How does a small protein grip a surface where greasy side chains, charges and bare backbone lie side by side? This site on a thioesterase from a Deltaproteobacteria bacterium offers a helical face, the edge of a strand and an acidic loop. A partner has to cover the nonpolar patches while compensating any polar group it strips of water.

The target: MGIVHHANYLRFCENARIVWLETHDKSYPEWLAMGLHFAVTHAELDFRLPARFDDDLEITTWLEWVRGASLAMAYRIECQGVLLLTGRTEHASINGEGRVRRLPKEDRVRLRKLARPDSGRSLPDGR

The starting 63-residue minibinder: QSVLYKILKELLPDFPVKKSPDDPDVTINLNVEDYPKKLIKLYKNSKDPEEREVLLEELLAFQ

A model of the two together, with the target as the first chain:
């Protein structure tokens, strides 16, 4: 029986983020078709308890905020109601040459309505 | 990039989604043991060298 390596949590968070984008926004391929992709510019993980190899994880993600050319996602990972990890990632919208580009206004307006910067589920309030 | 994204998309049907119509949060359920098992299956079925290399790197992260 092994323990999940810390880097694996970022991948689990990425899985949840992909679903979030497809549910509420554009998928990564759809953003890329518009000439944009999101590069992670910051990541924070707070490891409360390790996950074990046989654990069933519940990974919850939400949009924290969106700005002109960036956005932040937040995450909680639980097992059987026990908090294992909280996290957040920040992303810049960049073009194919790595240059920062503004998100289209319509997308910023839509995303801003979905953001919850302080819901009581932020990293400090993860209990 | 697109190779890792495609791999993750292949895995997502195995991670049921829980969401509420009025809640912007998305929750997925993932069994830790199943994740590397699915990566192994994808690796055995892949003929694309780049995809196989990414899958091997992902599997090593679980070692």
């Amino acid at each position: 029986m092994g323990i999940v390596h810390h880097a694996n949590y970022l991948r689990f968070c990425e899985n949840a983020r992909i679903v979030w984008l497809e549910t509420h926004d554009k998928s990564y391929p759809e953003w890329l078709a518009m000439g944009l992709h999101f590069a992670v510019t910051h990541a924070e993980l707070d490891f409360r308890l390790p996950a074990r190899f046989d654990d069933d994880l519940e990974i919850t993600t939400w949009l924290e905020w969106v700005r002109g050319a960036s956005l932040a996602m937040a995450y909680r990972i639980e097992c059987q109601g026990v908090l294992l990890l909280t996290g957040r990632t920040e992303h810049a919208s960049i073009n194919g040459e790595g240059r920062v580009r503004r998100l289209p206004k319509e997308d910023r307006v839509r995303l801003r309505k979905l953001a919850r910067p302080d819901s009581g589920r932020s990293l400090p309030d993860g209990r | 990039q697109s190779v890792l994204y495609k791999i993750l998309k292949e895995l997502l049907p195995d991670f049921p989604v829980k969401k509420s119509p009025d809640d912007p949060d998305v929750t997925i359920n993932l069994n830790v043991e199943d994740y590397p098992k699915k990566l192994i299956k994808l690796y055995k079925n892949s003929k694309d060298p780049e995809e196989r290399e990414v899958l091997l790197e992902e599997l090593l992260a679980f070692q």

The binder lays its first helix against the target's helical face and pairs its strand with target residues L57 to T61. Its second and third helices sit near the target's F12. All structures and outcomes here come from computation, and none has been measured in the lab. Each variant is compared with the baseline, the best design up to that point, and substitutions always refer to the binder.

The first variant combines I28A, in the strand, with Q63R, at the tail. It is expected to reduce affinity sharply. I28 reaches the target's N15, A16, V19 and I59, while Q63 only grazes its H5. The variant cannot be placed reliably on the target. Alanine may leave a hydrophobic hollow unfilled, though the two substitutions can't be separated.

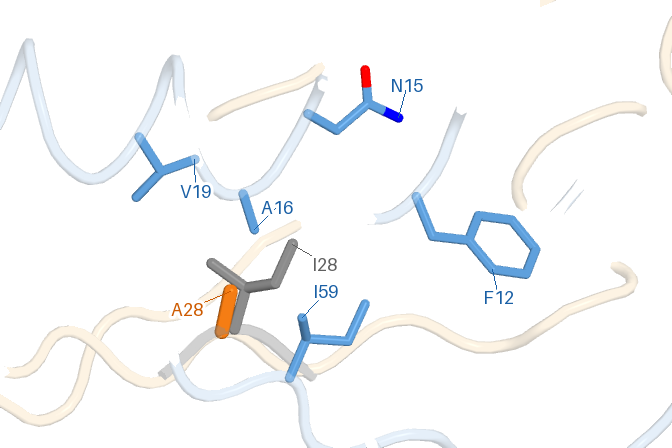
I28A beside target residues F12, N15, A16, V19 and I59, with the old side chain in gray, the new one in orange and the target's residues in blue. These views use one predicted model apiece and draw its polar contacts as dashes; the discussion ignores those that don't recur across predictions.

Next come P24Y, I28D, A61T and Q63S, and predicted affinity falls steeply. In the baseline, loop residue P24 hydrogen-bonds through its backbone to the target's W20 and H24, as does A61, in the third helix, to the target's N8. No dependable binding geometry emerges for the variant. Burying aspartate's charge in place of I28 is a plausible cause among the four.

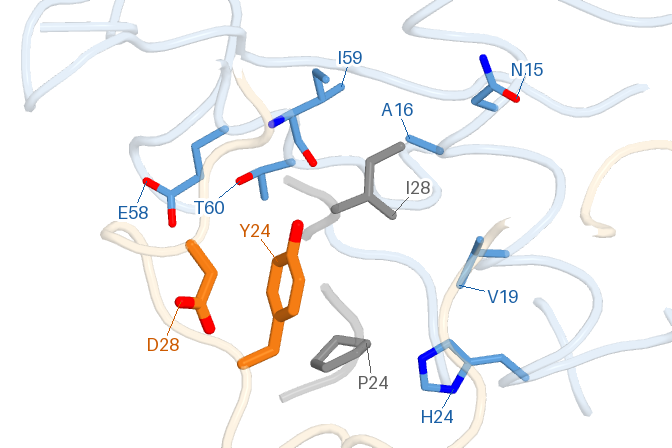
I28D and P24Y, overlaid on the earlier design's pose, near target residues N15, A16, V19, H24 and I59.

Y5M, in the first helix, and D25T, in the loop before the strand, are together expected to leave affinity about unchanged. Methionine trades tyrosine's contacts with the target's I18, Y28 and P29 for its V19 and E22. Threonine gives up a salt bridge to target R116, stays against W62 and adds a backbone hydrogen bond to H24. Gains and losses may cancel, and neither substitution is kept.

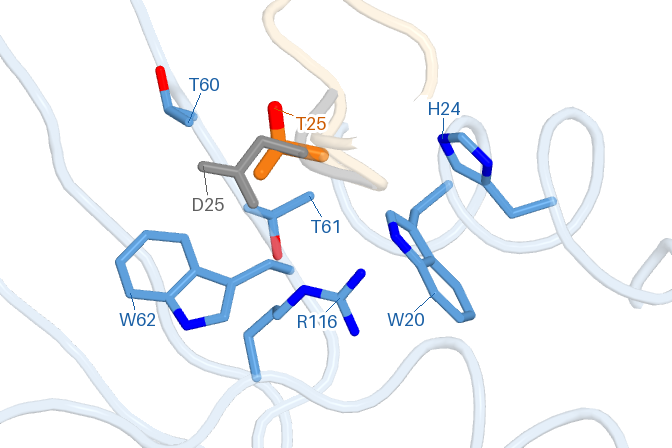
D25T among target residues W20, H24, T60, W62 and R116.

V32P, at the start of the second helix, is expected to enhance affinity. Valine touches the target's V4, F53 and L57 and shares a backbone hydrogen bond with its D55. Proline loses that bond, keeps those nonpolar neighbors and adds target F12. Its ring often suits a helix's first turn, so stiffening and extra packing probably outweigh the loss. This becomes the baseline.

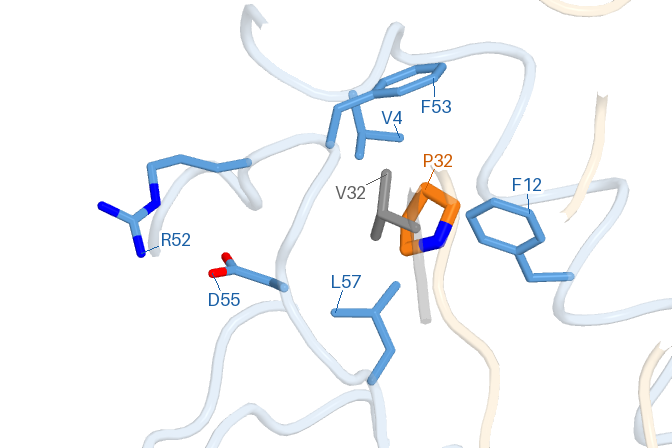
V32P with target residues V4, F12, F53, D55 and L57.

With L8F and S20M, a large reduction in affinity is expected. L8, in the first helix, rests against the target's N15 and I18, and loop residue S20 makes a backbone hydrogen bond with its T23. The modelled complex becomes too uncertain to read. Phenylalanine may be too bulky between the helices, or methionine may disturb the loop.

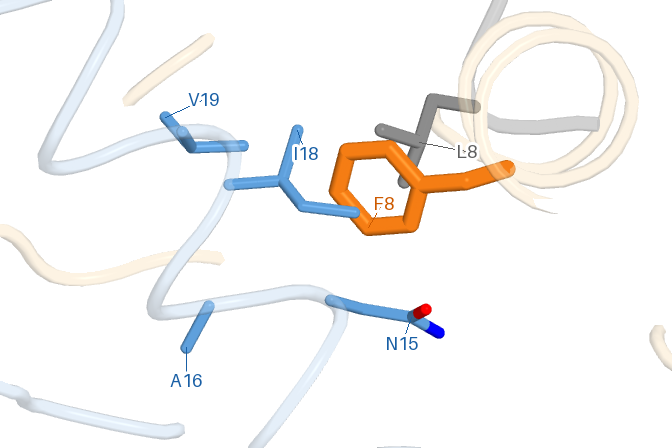
L8F facing target residues N15, A16, I18 and V19.

The next variant carries K19V, N29Y, L30I and N31R, which are expected to enhance affinity. In the strand, tyrosine lies against the target's E58, which asparagine only brushed. Isoleucine preserves leucine's contacts with target F12 and I59 and its backbone bond to L57. Just past the strand, arginine turns a hydrogen bond with target D56 into a salt bridge, a natural match for this acidic loop. Valine, in the long loop after the first helix, gives up lysine's contacts around target E22. None can claim the gain alone, and all four join the baseline.

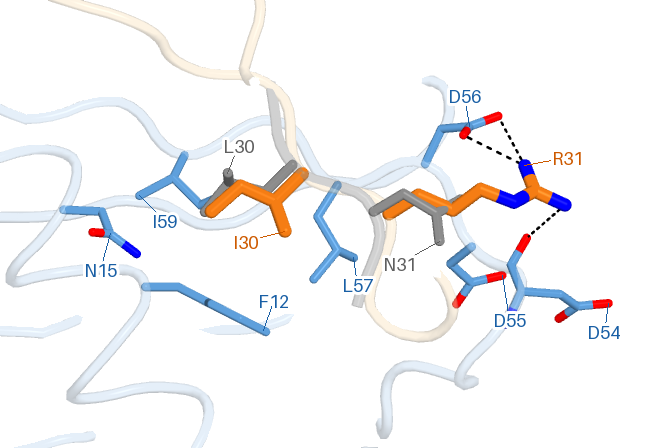
L30I and N31R alongside target residues F12, D54, D56, L57 and I59.

Y29T should leave affinity essentially where it is. Threonine only skims the target's D56, L57 and E58, so tyrosine's closer contact with E58 seems dispensable. Threonine's liking for strands might also compensate. The baseline keeps Y29.

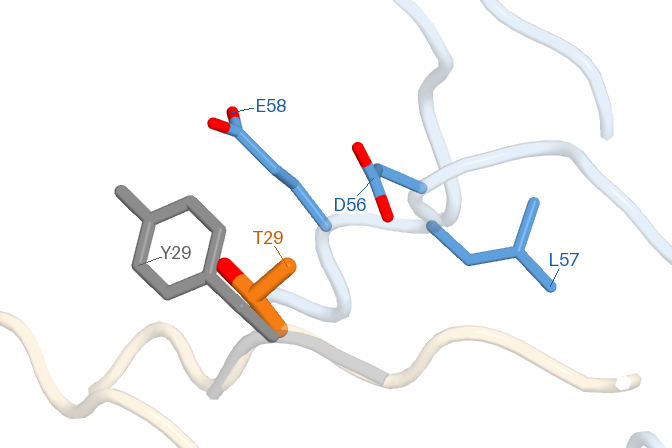
Y29T opposite target residues D56, L57 and E58.

Together, L4V, L12Q, R31Q and Y35L are expected to reduce affinity greatly. In the first helix, position 4 still touches the target's R11, but polar glutamine at 12 loses the target's N15 and I18, retaining only V19. Glutamine at 31 reduces the salt bridge with target D56 to a hydrogen bond. In the second helix, leucine stays against target F12 but lacks tyrosine's hydroxyl for bonding to N15. Several losses probably add up.

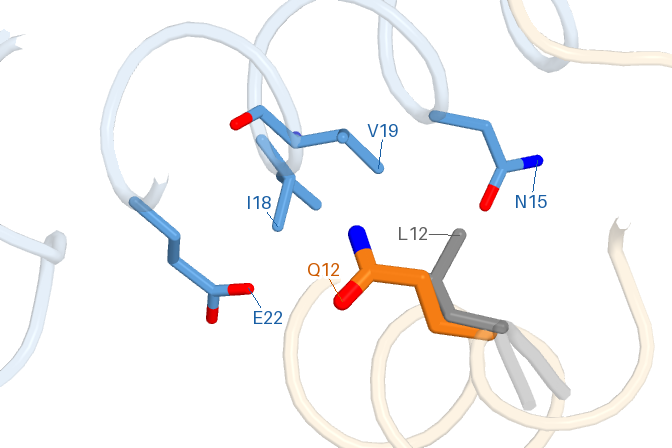
L12Q near target residues N15, I18, V19 and E22.

The combination of V17W, D25A, E33V and F62W lowers predicted affinity. The tryptophans find no new partners: loop position 17 still meets the target's V19, and position 62, in the third helix, still meets its N8, F12 and F53. Alanine loses the salt bridge to target R116 and most of aspartate's packing, while valine at 33 loses target D54. Extra bulk apparently fails to repay these losses, though no single cause is isolated.

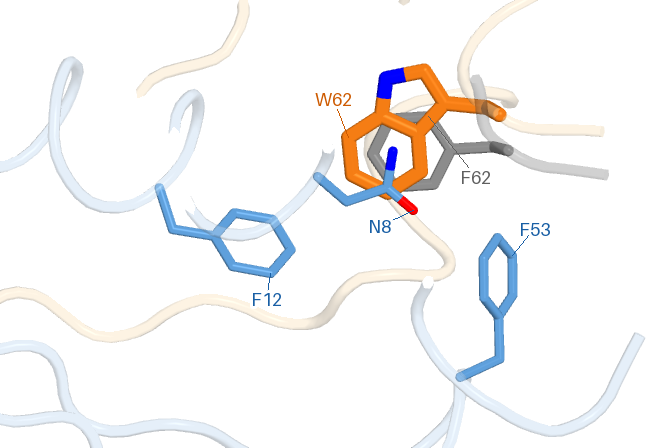
F62W against target residues N8, F12 and F53.

For P24K with I28V, little change in affinity is expected. Lysine keeps the backbone bond to the target's W20, drops the one to H24 and reaches L114 and R116. Valine, one carbon smaller than isoleucine, loses side-chain contact with target N15 and I59 but still covers A16 and V19 and maintains the strand pairing. That much trimming appears tolerable. The baseline stays.

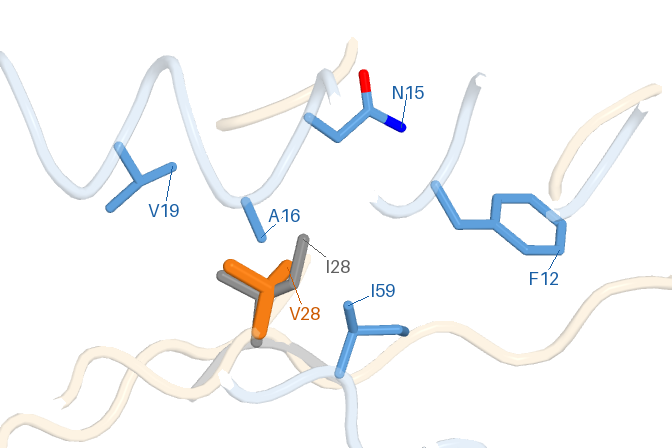
I28V, from the variant with P24K, beside target residues F12, N15, A16, V19 and I59.

Pairing D25T with I28V is expected to enhance affinity. Threonine again exchanges the salt bridge to target R116 for a backbone bond to H24, and valine again sits against target A16 and V19. The binder's own V19 now settles against target T23. Each substitution has appeared in a neutral variant with a different companion, so the benefit may depend on context, and the contacts don't settle its source. Both enter the baseline.

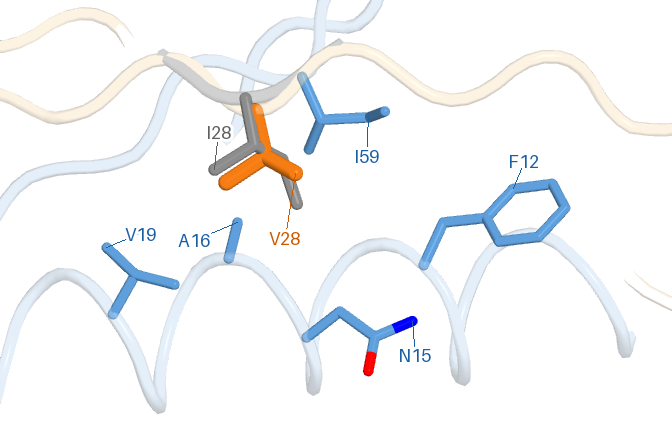
I28V, from the variant with D25T, beside target residues F12, N15, A16, V19 and I59.

E33S, in the second helix, makes no appreciable difference to predicted affinity. Serine loses contact with the target's D54 but keeps the packing and backbone hydrogen bond with its F53. The main chain seems to do most of the work here, and E33 remains.

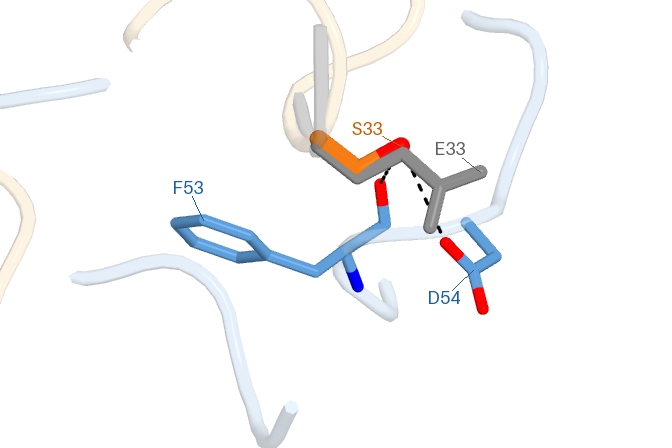
E33S next to target residues F53 and D54.

Affinity is expected to hold steady with A61K. The backbone bond to the target's N8 survives, and lysine picks up a contact with its A7 while bringing a positive charge close to its R11. Packing and repulsion may offset each other. The substitution is not carried forward.

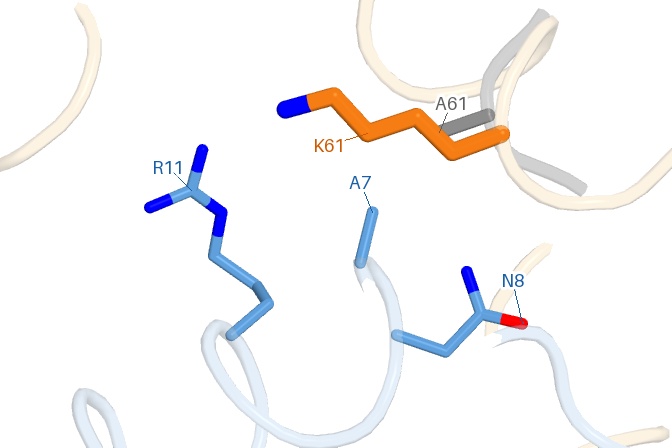
A61K near target residues A7, N8 and R11.

P24K and E58Q together are expected to reduce affinity. In the third helix, glutamine replaces a salt bridge to the target's R11 with a hydrogen bond. Lysine loses proline's packing against target H24 and R116 and bonds to the backbone of A115, while the binder's T25 lets go of H24. Since P24K was tolerated in another setting, the missing charge is a reasonable suspect, but the altered loop could contribute too.

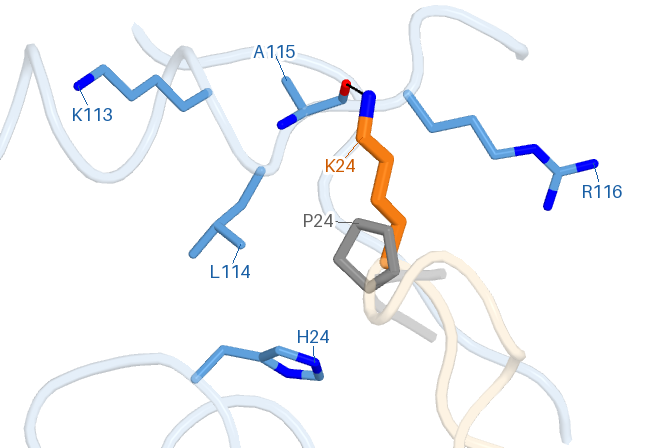
P24K among target residues H24, K113, L114, A115 and R116.

Another variant brings L4F, V28I, R31N and A61D, and predicted affinity drops markedly. Isoleucine regains the target's N15 and I59, and aspartate forms a salt bridge with its R11, but asparagine gives up the one with D56. Phenylalanine moves from target R11 to N15 and I18, and the binder's Y5 leaves target Y28 and P29. The first helix appears to shift, which may cost more than the new contacts return.

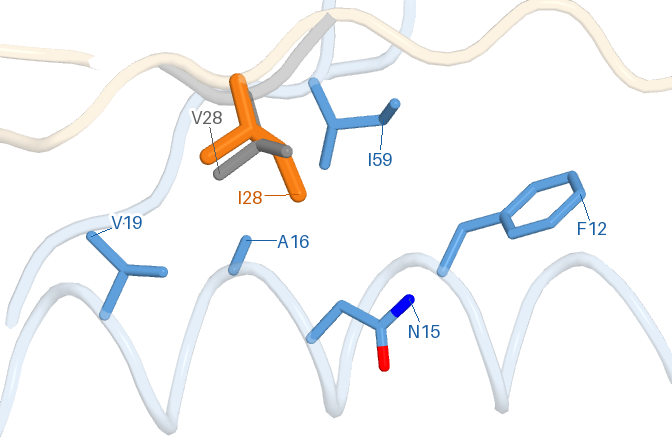
V28I with target residues F12, N15, A16, V19 and I59.

S2L, in the loop at the binder's N-terminus, is expected to reduce affinity. Neither serine nor leucine touches the target consistently, and the only new interaction is a hydrogen bond from the binder's Y5 to target E22. The contacts don't explain this result. Serine may help cap the first helix, and it stays.

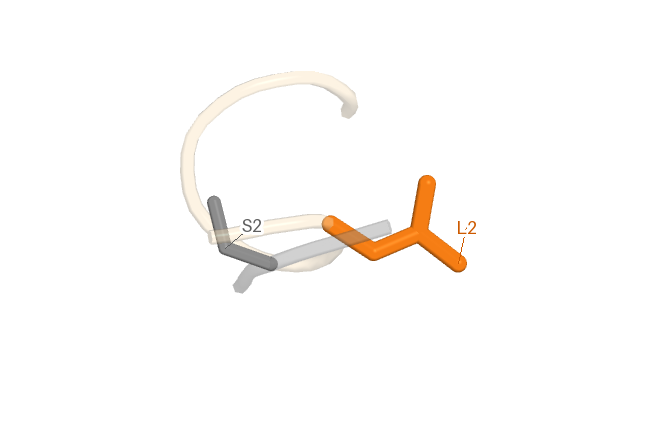
S2L, with no target residue close enough to be drawn.

The best design overall carries K19V, D25T, I28V, N29Y, L30I, N31R and V32P. Its modelled interface is confident, and its expected affinity is far higher than that of the starting design.

Its sequence: QSVLYKILKELLPDFPVKVSPDDPTVTVYIRPEDYPKKLIKLYKNSKDPEEREVLLEELLAFQ

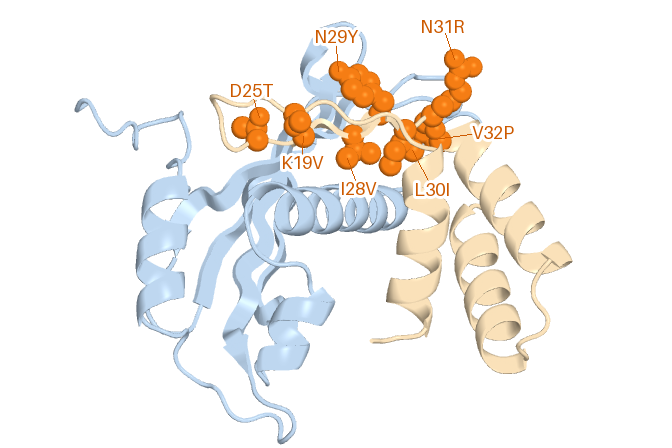
The whole final complex, with the target in pale blue, the binder in pale orange and the side chains that differ from the start as orange spheres.

The predictions favor a binder built around a strand that pairs with the target's L57, I59 and T61. Binder positions 26, 28 and 30 carry branched hydrophobic side chains into the surface formed by target F12, A16, V19, W20 and I59. Valine or isoleucine fits at 28, whereas variants with alanine or aspartate there fare badly. Proline at 32, against target V4, F12, F53 and L57, is the one substitution predicted to help on its own.

Around that core, the favored design keeps leucines at 4, 8 and 12 along the target's helical face, with Y35 and F62 against target F12. It places a small threonine at 25 and complementary charges at the edges: binder R31 for target D56, and binder E58 for target R11. Support for these choices comes mostly from combined substitutions, so it is less certain. Binder positions 29, 33 and 61 each tolerate a quite different side chain. The predictions argue for caution about bulky aromatics at 4 and 8, polar residues in the hydrophobic contacts, neutralizing R31 or E58, and replacing S2 with a greasy residue, even though it makes no lasting contact with the target.